Researcher: The binder, a 64-residue minibinder, covers a helical surface on a bacterial DUF305 domain-containing protein. What does that surface offer?

The target sequence: MHTSCKLSNVAKNYLNTFHCISDEMICKMTEAELNNSISWNFIAQMIPHHQAAIEMSQNLLQYTTFIPLQNIACGIIEEQTRSIETMQEIQCSCGMRKNCSQDLCLYQRRMDQIMQNMFSKMSCAPDTNQLNVNFIREMIPHHMGAVEMSKTTLQYDICPQLKPVLNDIISSQQKGIRQMQQLLRQPGCA

The starting binder: MRITRSMARFFKFAFRRRFGTSDLSGTSDETLLEIAQAIFGEYASPEDIAEIARRARPLIAALR

Computed backbone of the complex, before any changes:
Amino acid sequence: MHTSCKLSNVAKNYLNTFHCISDEMICKMTEAELNNSISWNFIAQMIPHHQAAIEMSQNLLQYTTFIPLQNIACGIIEEQTRSIETMQEIQCSCGMRKNCSQDLCLYQRRMDQIMQNMFSKMSCAPDTNQLNVNFIREMIPHHMGAVEMSKTTLQYDICPQLKPVLNDIISSQQKGIRQMQQLLRQPGCA
Amino acid sequence: MRITRSMARFFKFAFRRRFGTSDLSGTSDETLLEIAQAIFGEYASPEDIAEIARRARPLIAALR
Repeated sequence: MHTSCKLSNVAKNYLNTFHCISDEMICKMTEAELNNSISWNFIAQMIPHHQAAIEMSQNLLQYTTFIPLQNIACGIIEEQTRSIETMQEIQCSCGMRKNCSQDLCLYQRRMDQIMQNMFSKMSCAPDTNQLNVNFIREMIPHHMGAVEMSKTTLQYDICPQLKPVLNDIISSQQKGIRQMQQLLRQPGCA
Repeated sequence: MRITRSMARFFKFAFRRRFGTSDLSGTSDETLLEIAQAIFGEYASPEDIAEIARRARPLIAALR
């Protein structure tokens, strides 16, 4: 964070767009319309989370020439677009599975805790001229948030159609985290 | 440290979670500092945390 005040115009443009995407994500996730269904509430909060990842990846692809990261960003766009489509298709039928008020309260309290941790880590990622590193440091905590939200949701009485969606999110986003961690160690990432 | 709109929304969310309202009226500067410390303290410097707390009211008022 120190001595990074000499940001290039390219880095400024990247970071301004990232901050706009983050602002929209936080707004939509924290002000999502929730009801008596944990299955509905998960989907309502996860769709804006996925949309942000798609937009952050699209933003990176305007700038990066680092092919391994291009491949990861394209994968995020493809995988999370399909995940949104599936969640949209099942949301109404999944919403018919209702939960008791105690479970709704405990669930949302845990979801709020996960979101706060994710927002903190993303907000405090360093702003640098190294766009590939900026993206990875932003996207790893974003992915970890999705994994934790999905694991939490599996602990509750949810619609059966949501379970494979949750398992796919956990599997694919854990793989993405490992891939991005490996790229941070490569000299060409910088 | 650049204080962004997304950080202001996050502060608003944390405040609402603690107090049940997004209205900062009547909330002391000391309480705003405690919230900023709680949500950013692991990741931000004390100087940045103090600036976030100091700017919380005008930044949140500027959100749509």

Modeller: Two stretches of the target form it, with hydrophobic I26 and F119, acidic D23, E31 and D112, and polar Q116 and S120. The binder lays its first helix across both, while its second helix and the following loop reach target S120 to C124. All structures and binding effects here are computed, not measured.

Researcher: Each trial is compared with the template, the best binder so far. In the first helix, S6 rests against target S22 and D23. Is S6->N a better binder, a worse one, or equivalent?

Modeller: A worse binder, by prediction. No reliable pose emerges, so the contacts cannot say why, though asparagine may be too large here.

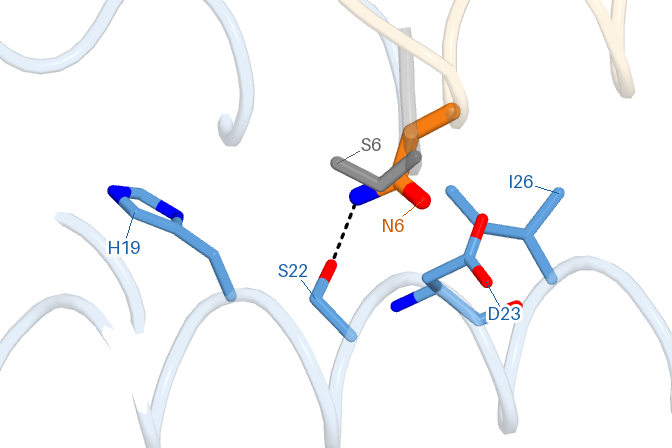
S6->N near target H19, S22, D23 and I26, with the old side chain gray, the new one orange and target residues blue. Throughout, dashed lines are the polar contacts of just the one model drawn; a bond that most other predictions lack is treated as absent in the text.

Researcher: Binder R9 lies against target D23, I26 and C27, forming a salt bridge with D23. What's the verdict on R9->Q together with S6->K?

Modeller: Unfavorable: weaker predicted binding. The binder's placement is uncertain. Glutamine cannot keep the salt bridge and lysine adds bulk, but neither substitution can be blamed alone.

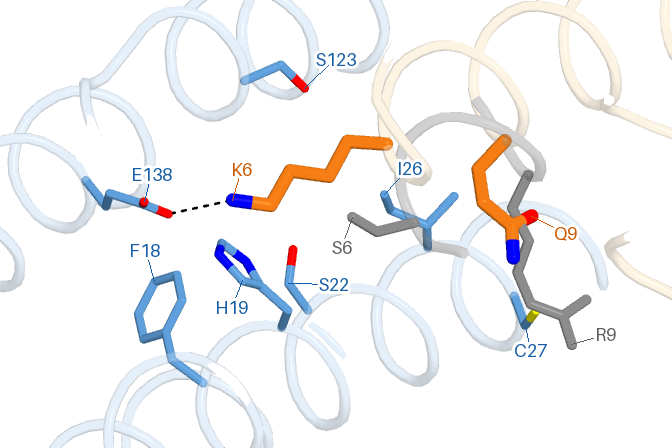
S6->K and R9->Q among target residues including H19, S22, I26 and C27.

Researcher: Is binding diminished when R9->Y alone replaces that partner of target D23?

Modeller: Yes, predicted binding is diminished. There is no dependable structure to inspect, but losing the positive charge beside an aspartate is a plausible cause.

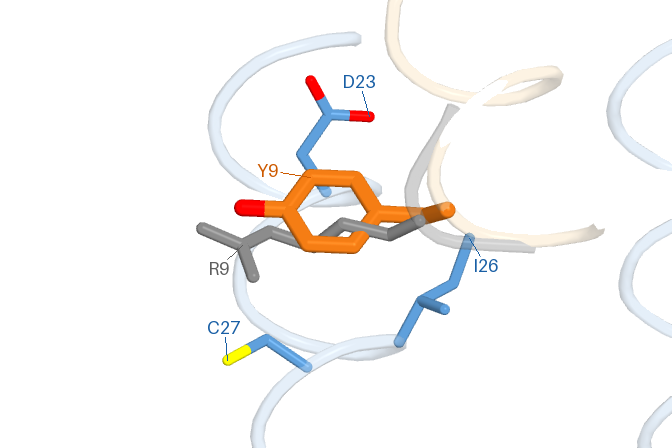
R9->Y beside target D23, I26 and C27.

Researcher: Binder A14 grazes target Q116, and I39, in the second helix, hydrogen-bonds through its backbone to target S120. Tighter or looser after A14->I with I39->V?

Modeller: Looser, as modelled. The pose is unresolved and the two effects cannot be separated. The starting design remains the template.

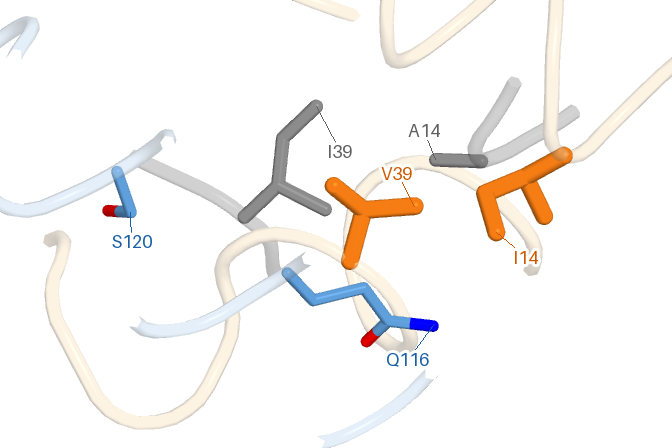
A14->I and I39->V with target Q116 and S120.

Researcher: F10, in the binder's first helix, presses on target Q116, F119 and S120. Does F10->I hurt binding?

Modeller: No, it is predicted to help greatly, and this variant becomes the template. I10 contacts target I26 and F119, linking the two stretches. A compact, branched hydrophobic side chain probably fits there better than a ring. The gain comes even though binder T4, R5 and S6 lose their packing against target H19, D23 and S22, respectively.

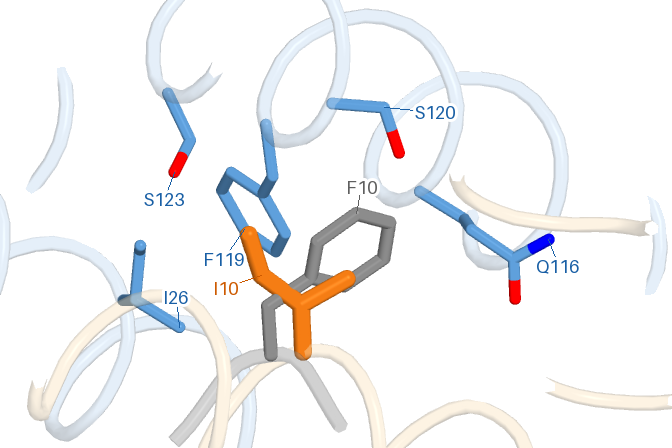
F10->I among target I26, Q116, F119, S120 and S123.

Researcher: Binder S6 now only brushes target H19, S22, D23 and I26. Briefly, how does S6->H change binding?

Modeller: It sharply erodes predicted binding. Histidine lies against all four and hydrogen-bonds to the backbones of target H19 and D23, while binder R2 gains a salt bridge to target D127. But binder I10 loses target I26, binder F13 loses target F119, and binder R17 loses its hydrogen bond to target Q116. Bulk here seems to lever the helix away from more valuable contacts.

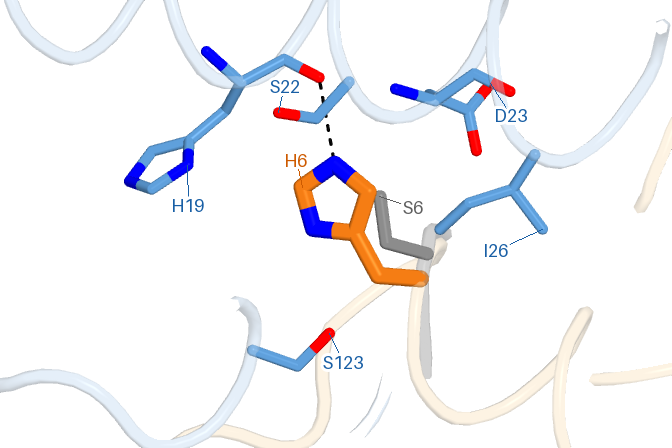
S6->H with target H19, S22, D23, I26 and S123.

Researcher: Farther along that helix, R16 makes a salt bridge with target E31 and a hydrogen bond to the backbone of target T30. Is R16->V better, worse, or equivalent?

Modeller: About equivalent in the prediction, so the template keeps R16. Valine has no stable target contact, and the binder's F13 contact with target F119 and R17 bond to target Q116 disappear. New contacts may compensate: binder R17 bonds to the backbone of target T30, and binder I39 and F40 meet target Q116 and S120, respectively.

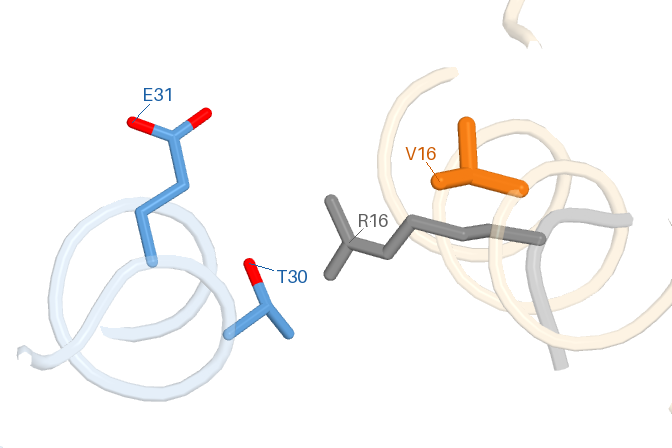
R16->V beside target T30 and E31.

Researcher: Binder R9 still pairs with target D23 and touches target I26 and C27. What's the verdict on R9->Y in this template?

Modeller: Unfavorable: much weaker computed binding. Tyrosine keeps target I26 and C27 but gives up D23. Binder S6 gains hydrogen bonds to that aspartate, while binder R17 loses its bond to target Q116. Neutral contacts apparently cannot replace the charge pair.

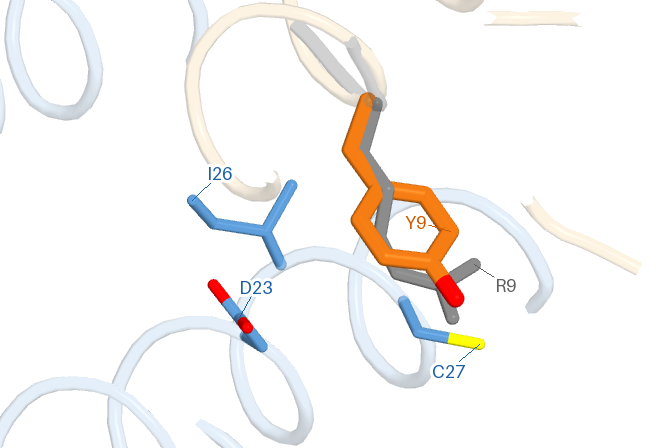
R9->Y with target D23, I26 and C27.

Researcher: R17, in the binder's first helix, leans on target D112 and hydrogen-bonds to target Q116. Is binding diminished by R17->V?

Modeller: No, it is predicted to be essentially undiminished. Valine still touches target D112 but cannot make the hydrogen bond, which suggests that bond is dispensable. The template retains R17.

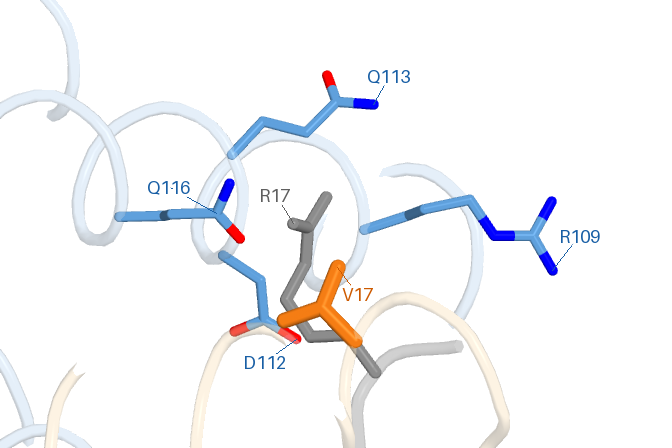
R17->V near target R109, D112, Q113 and Q116.

Researcher: Tighter or looser after R9->E, which reverses the charge of the residue paired with target D23?

Modeller: Far looser, by prediction, with no trustworthy pose. Glutamate would probably repel the aspartate that arginine attracts, consistent with the other replacements that remove this positive charge.

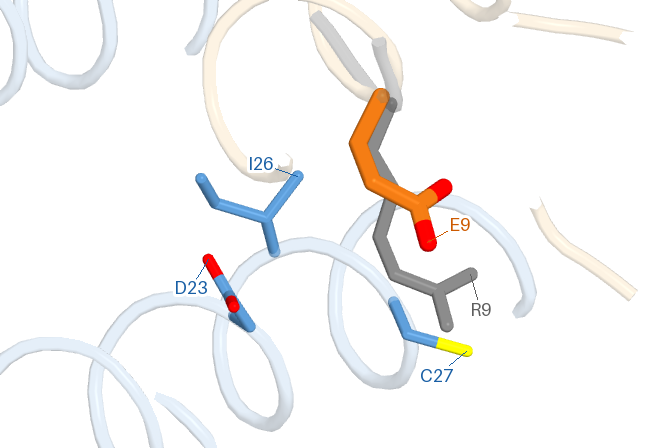
R9->E beside target D23, I26 and C27.

Researcher: A14, in the binder's first helix, scarcely reaches target Q116. Does A14->Q hurt binding?

Modeller: Yes, it hurts modelled binding. Glutamine settles against target Q116, but binder R17 and I39 lose their hydrogen bonds to target Q116 and S120, and binder Y43 also comes off S120. The longer side chain may act as a spacer, holding its neighbors away.

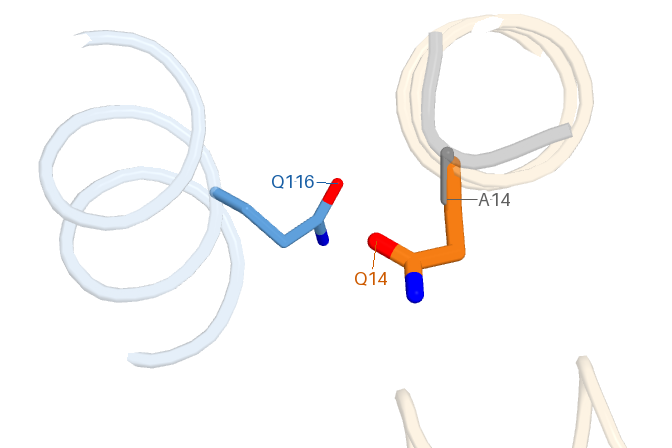
A14->Q next to target Q116.

Researcher: The adjacent binder residue, F13, nestles among target T30, D112, M115, Q116 and F119. How does F13->R change binding?

Modeller: It severely erodes predicted binding. No pose is reliable, but a flexible, charged side chain probably cannot replace a ring that covers nonpolar atoms on both stretches, even with target D112 nearby.

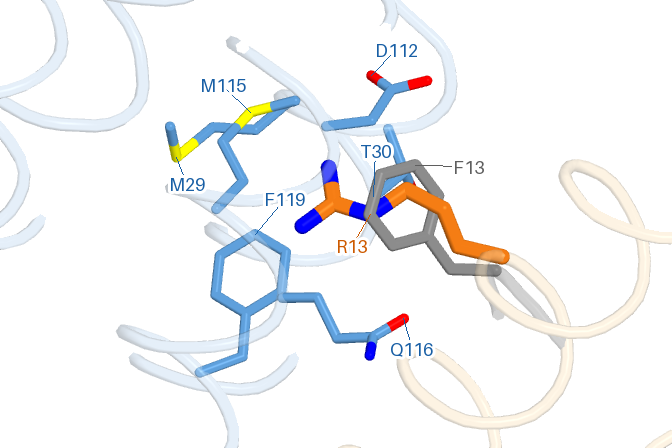
F13->R, overlaid on the template's pose, among target M29, T30, D112, M115, Q116 and F119.

Researcher: Does F13->D, in that same pocket, give a better, worse, or equivalent binder?

Modeller: A far worse binder, as computed, again without a settled pose. Aspartate would underfill the space and bring negative charge near target D112. That both charges fare badly suggests the site needs hydrophobic bulk.

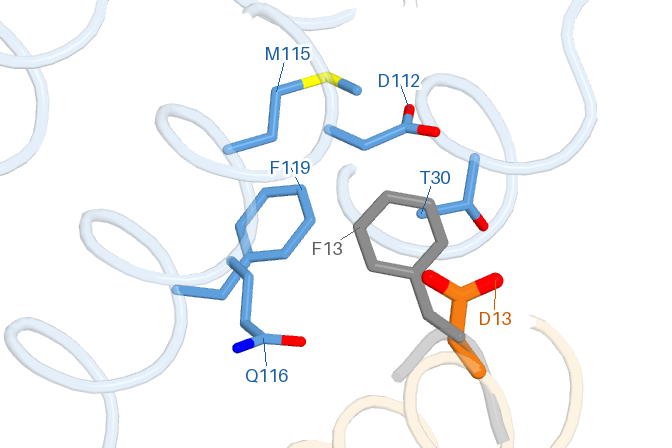
F13->D among target T30, D112, M115, Q116 and F119.

Researcher: Binder I39 holds target S120 through a backbone hydrogen bond. What's the verdict on I39->A?

Modeller: Favorable: much stronger predicted binding, and A39 joins I10 in the template. The bond to target S120 survives, since it needs no particular side chain, and the backbones of binder I10 and A14 gain hydrogen bonds to target Q116. Trimming the second helix may let the first seat more closely. The earlier valine here came with A14->I, so its own effect is unknown.

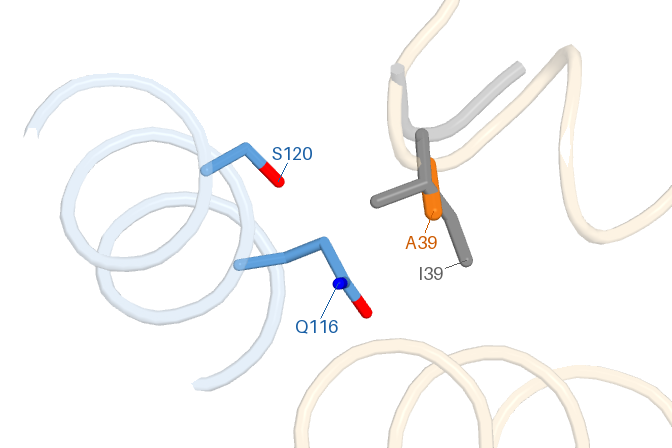
I39->A with target Q116 and S120.

Researcher: In this template, binder S6 hydrogen-bonds to the backbone of target D23. Tighter or looser after S6->L?

Modeller: Looser, in the prediction, so serine stays. Leucine touches target S22, D23, I26 and S123 but forfeits the hydrogen bond, and binder F40 shifts from target C124 to S120. Every replacement tried here is larger than serine, so limited room is the likeliest shared explanation.

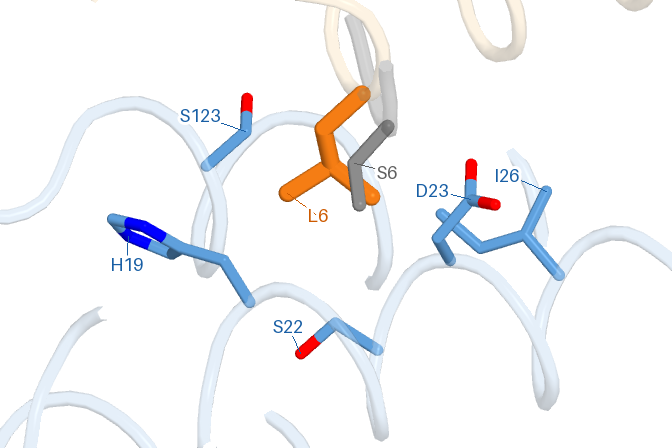
S6->L near target H19, S22, D23, I26 and S123.

Researcher: Binder A44, in the loop, just skims target C124, while I49, in the third helix, has no lasting target contact. Does A44->L with I49->V hurt binding?

Modeller: No, the pair is predicted to help, and both enter the template. L44 rests on target C124, V49 still makes no stable contact, and binder R17 gains packing against target Q116. Leucine may extend the hydrophobic edge of the interface, but neither substitution is tested alone.

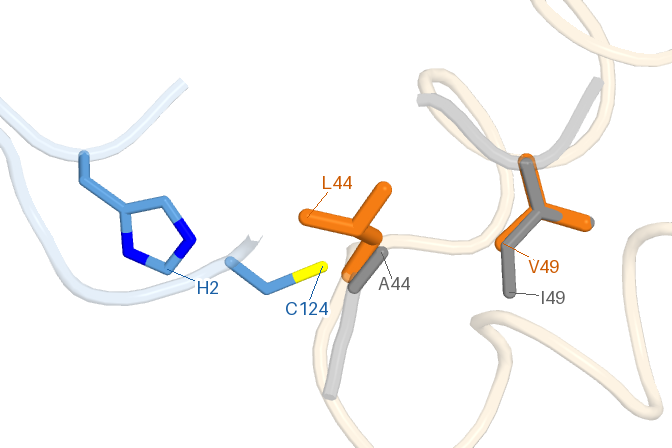
A44->L and I49->V with target H2 and C124.

Researcher: Binder R5 lies against target D23 in a salt bridge. Binder I10 contacts target I26 and F119, with a backbone bond to Q116. How do R5->Y and I10->W together change binding?

Modeller: They greatly erode expected binding and leave the pose uncertain, so neither is kept. Tyrosine removes a charge pair, and tryptophan may overfill a site where isoleucine outperforms phenylalanine. Either or both could be responsible.

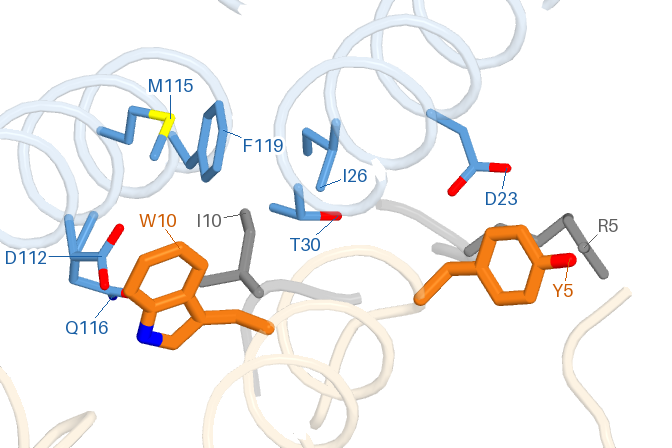
R5->Y and I10->W among target residues including D23, I26, Q116 and F119.

Researcher: Which design is best overall?

Modeller: The one carrying F10->I, I39->A, A44->L and I49->V. Its interface is confidently modelled, and it is predicted to bind far better than the start.

Its sequence: MRITRSMARIFKFAFRRRFGTSDLSGTSDETLLEIAQAAFGEYLSPEDVAEIARRARPLIAALR

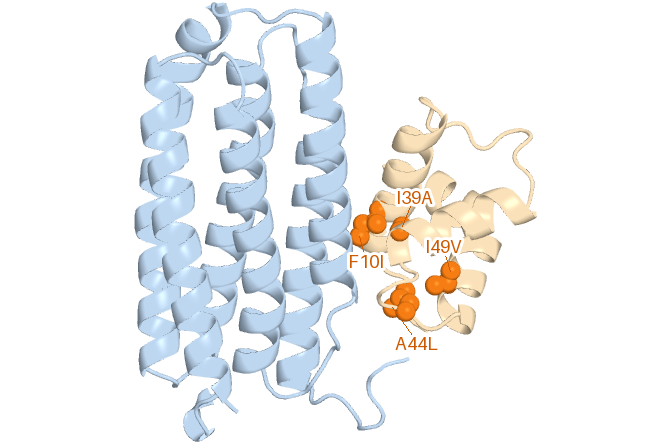
The whole final complex, with the target pale blue, the binder pale orange and side chains that differ from the start as orange spheres.

Researcher: What does this target want from a binder?

Modeller: The predictions favor a helix with a hydrophobic center: isoleucine at binder position 10 against target I26 and F119, and phenylalanine at 13 reaching from target T30 to M115 and F119. Alongside, they favor arginine at 9 paired with target D23. Binder positions 6, 14 and 39 do best small, and leucine at 44 over target C124 is favored at least in company with valine at 49. Binder positions 16 and 17 each tolerate valine.

They disfavor charge at binder position 13, loss of the positive charge at 9, an aromatic ring at 10, and extra bulk at 6 or 14, where a larger side chain can gain contacts of its own while costing the binder others.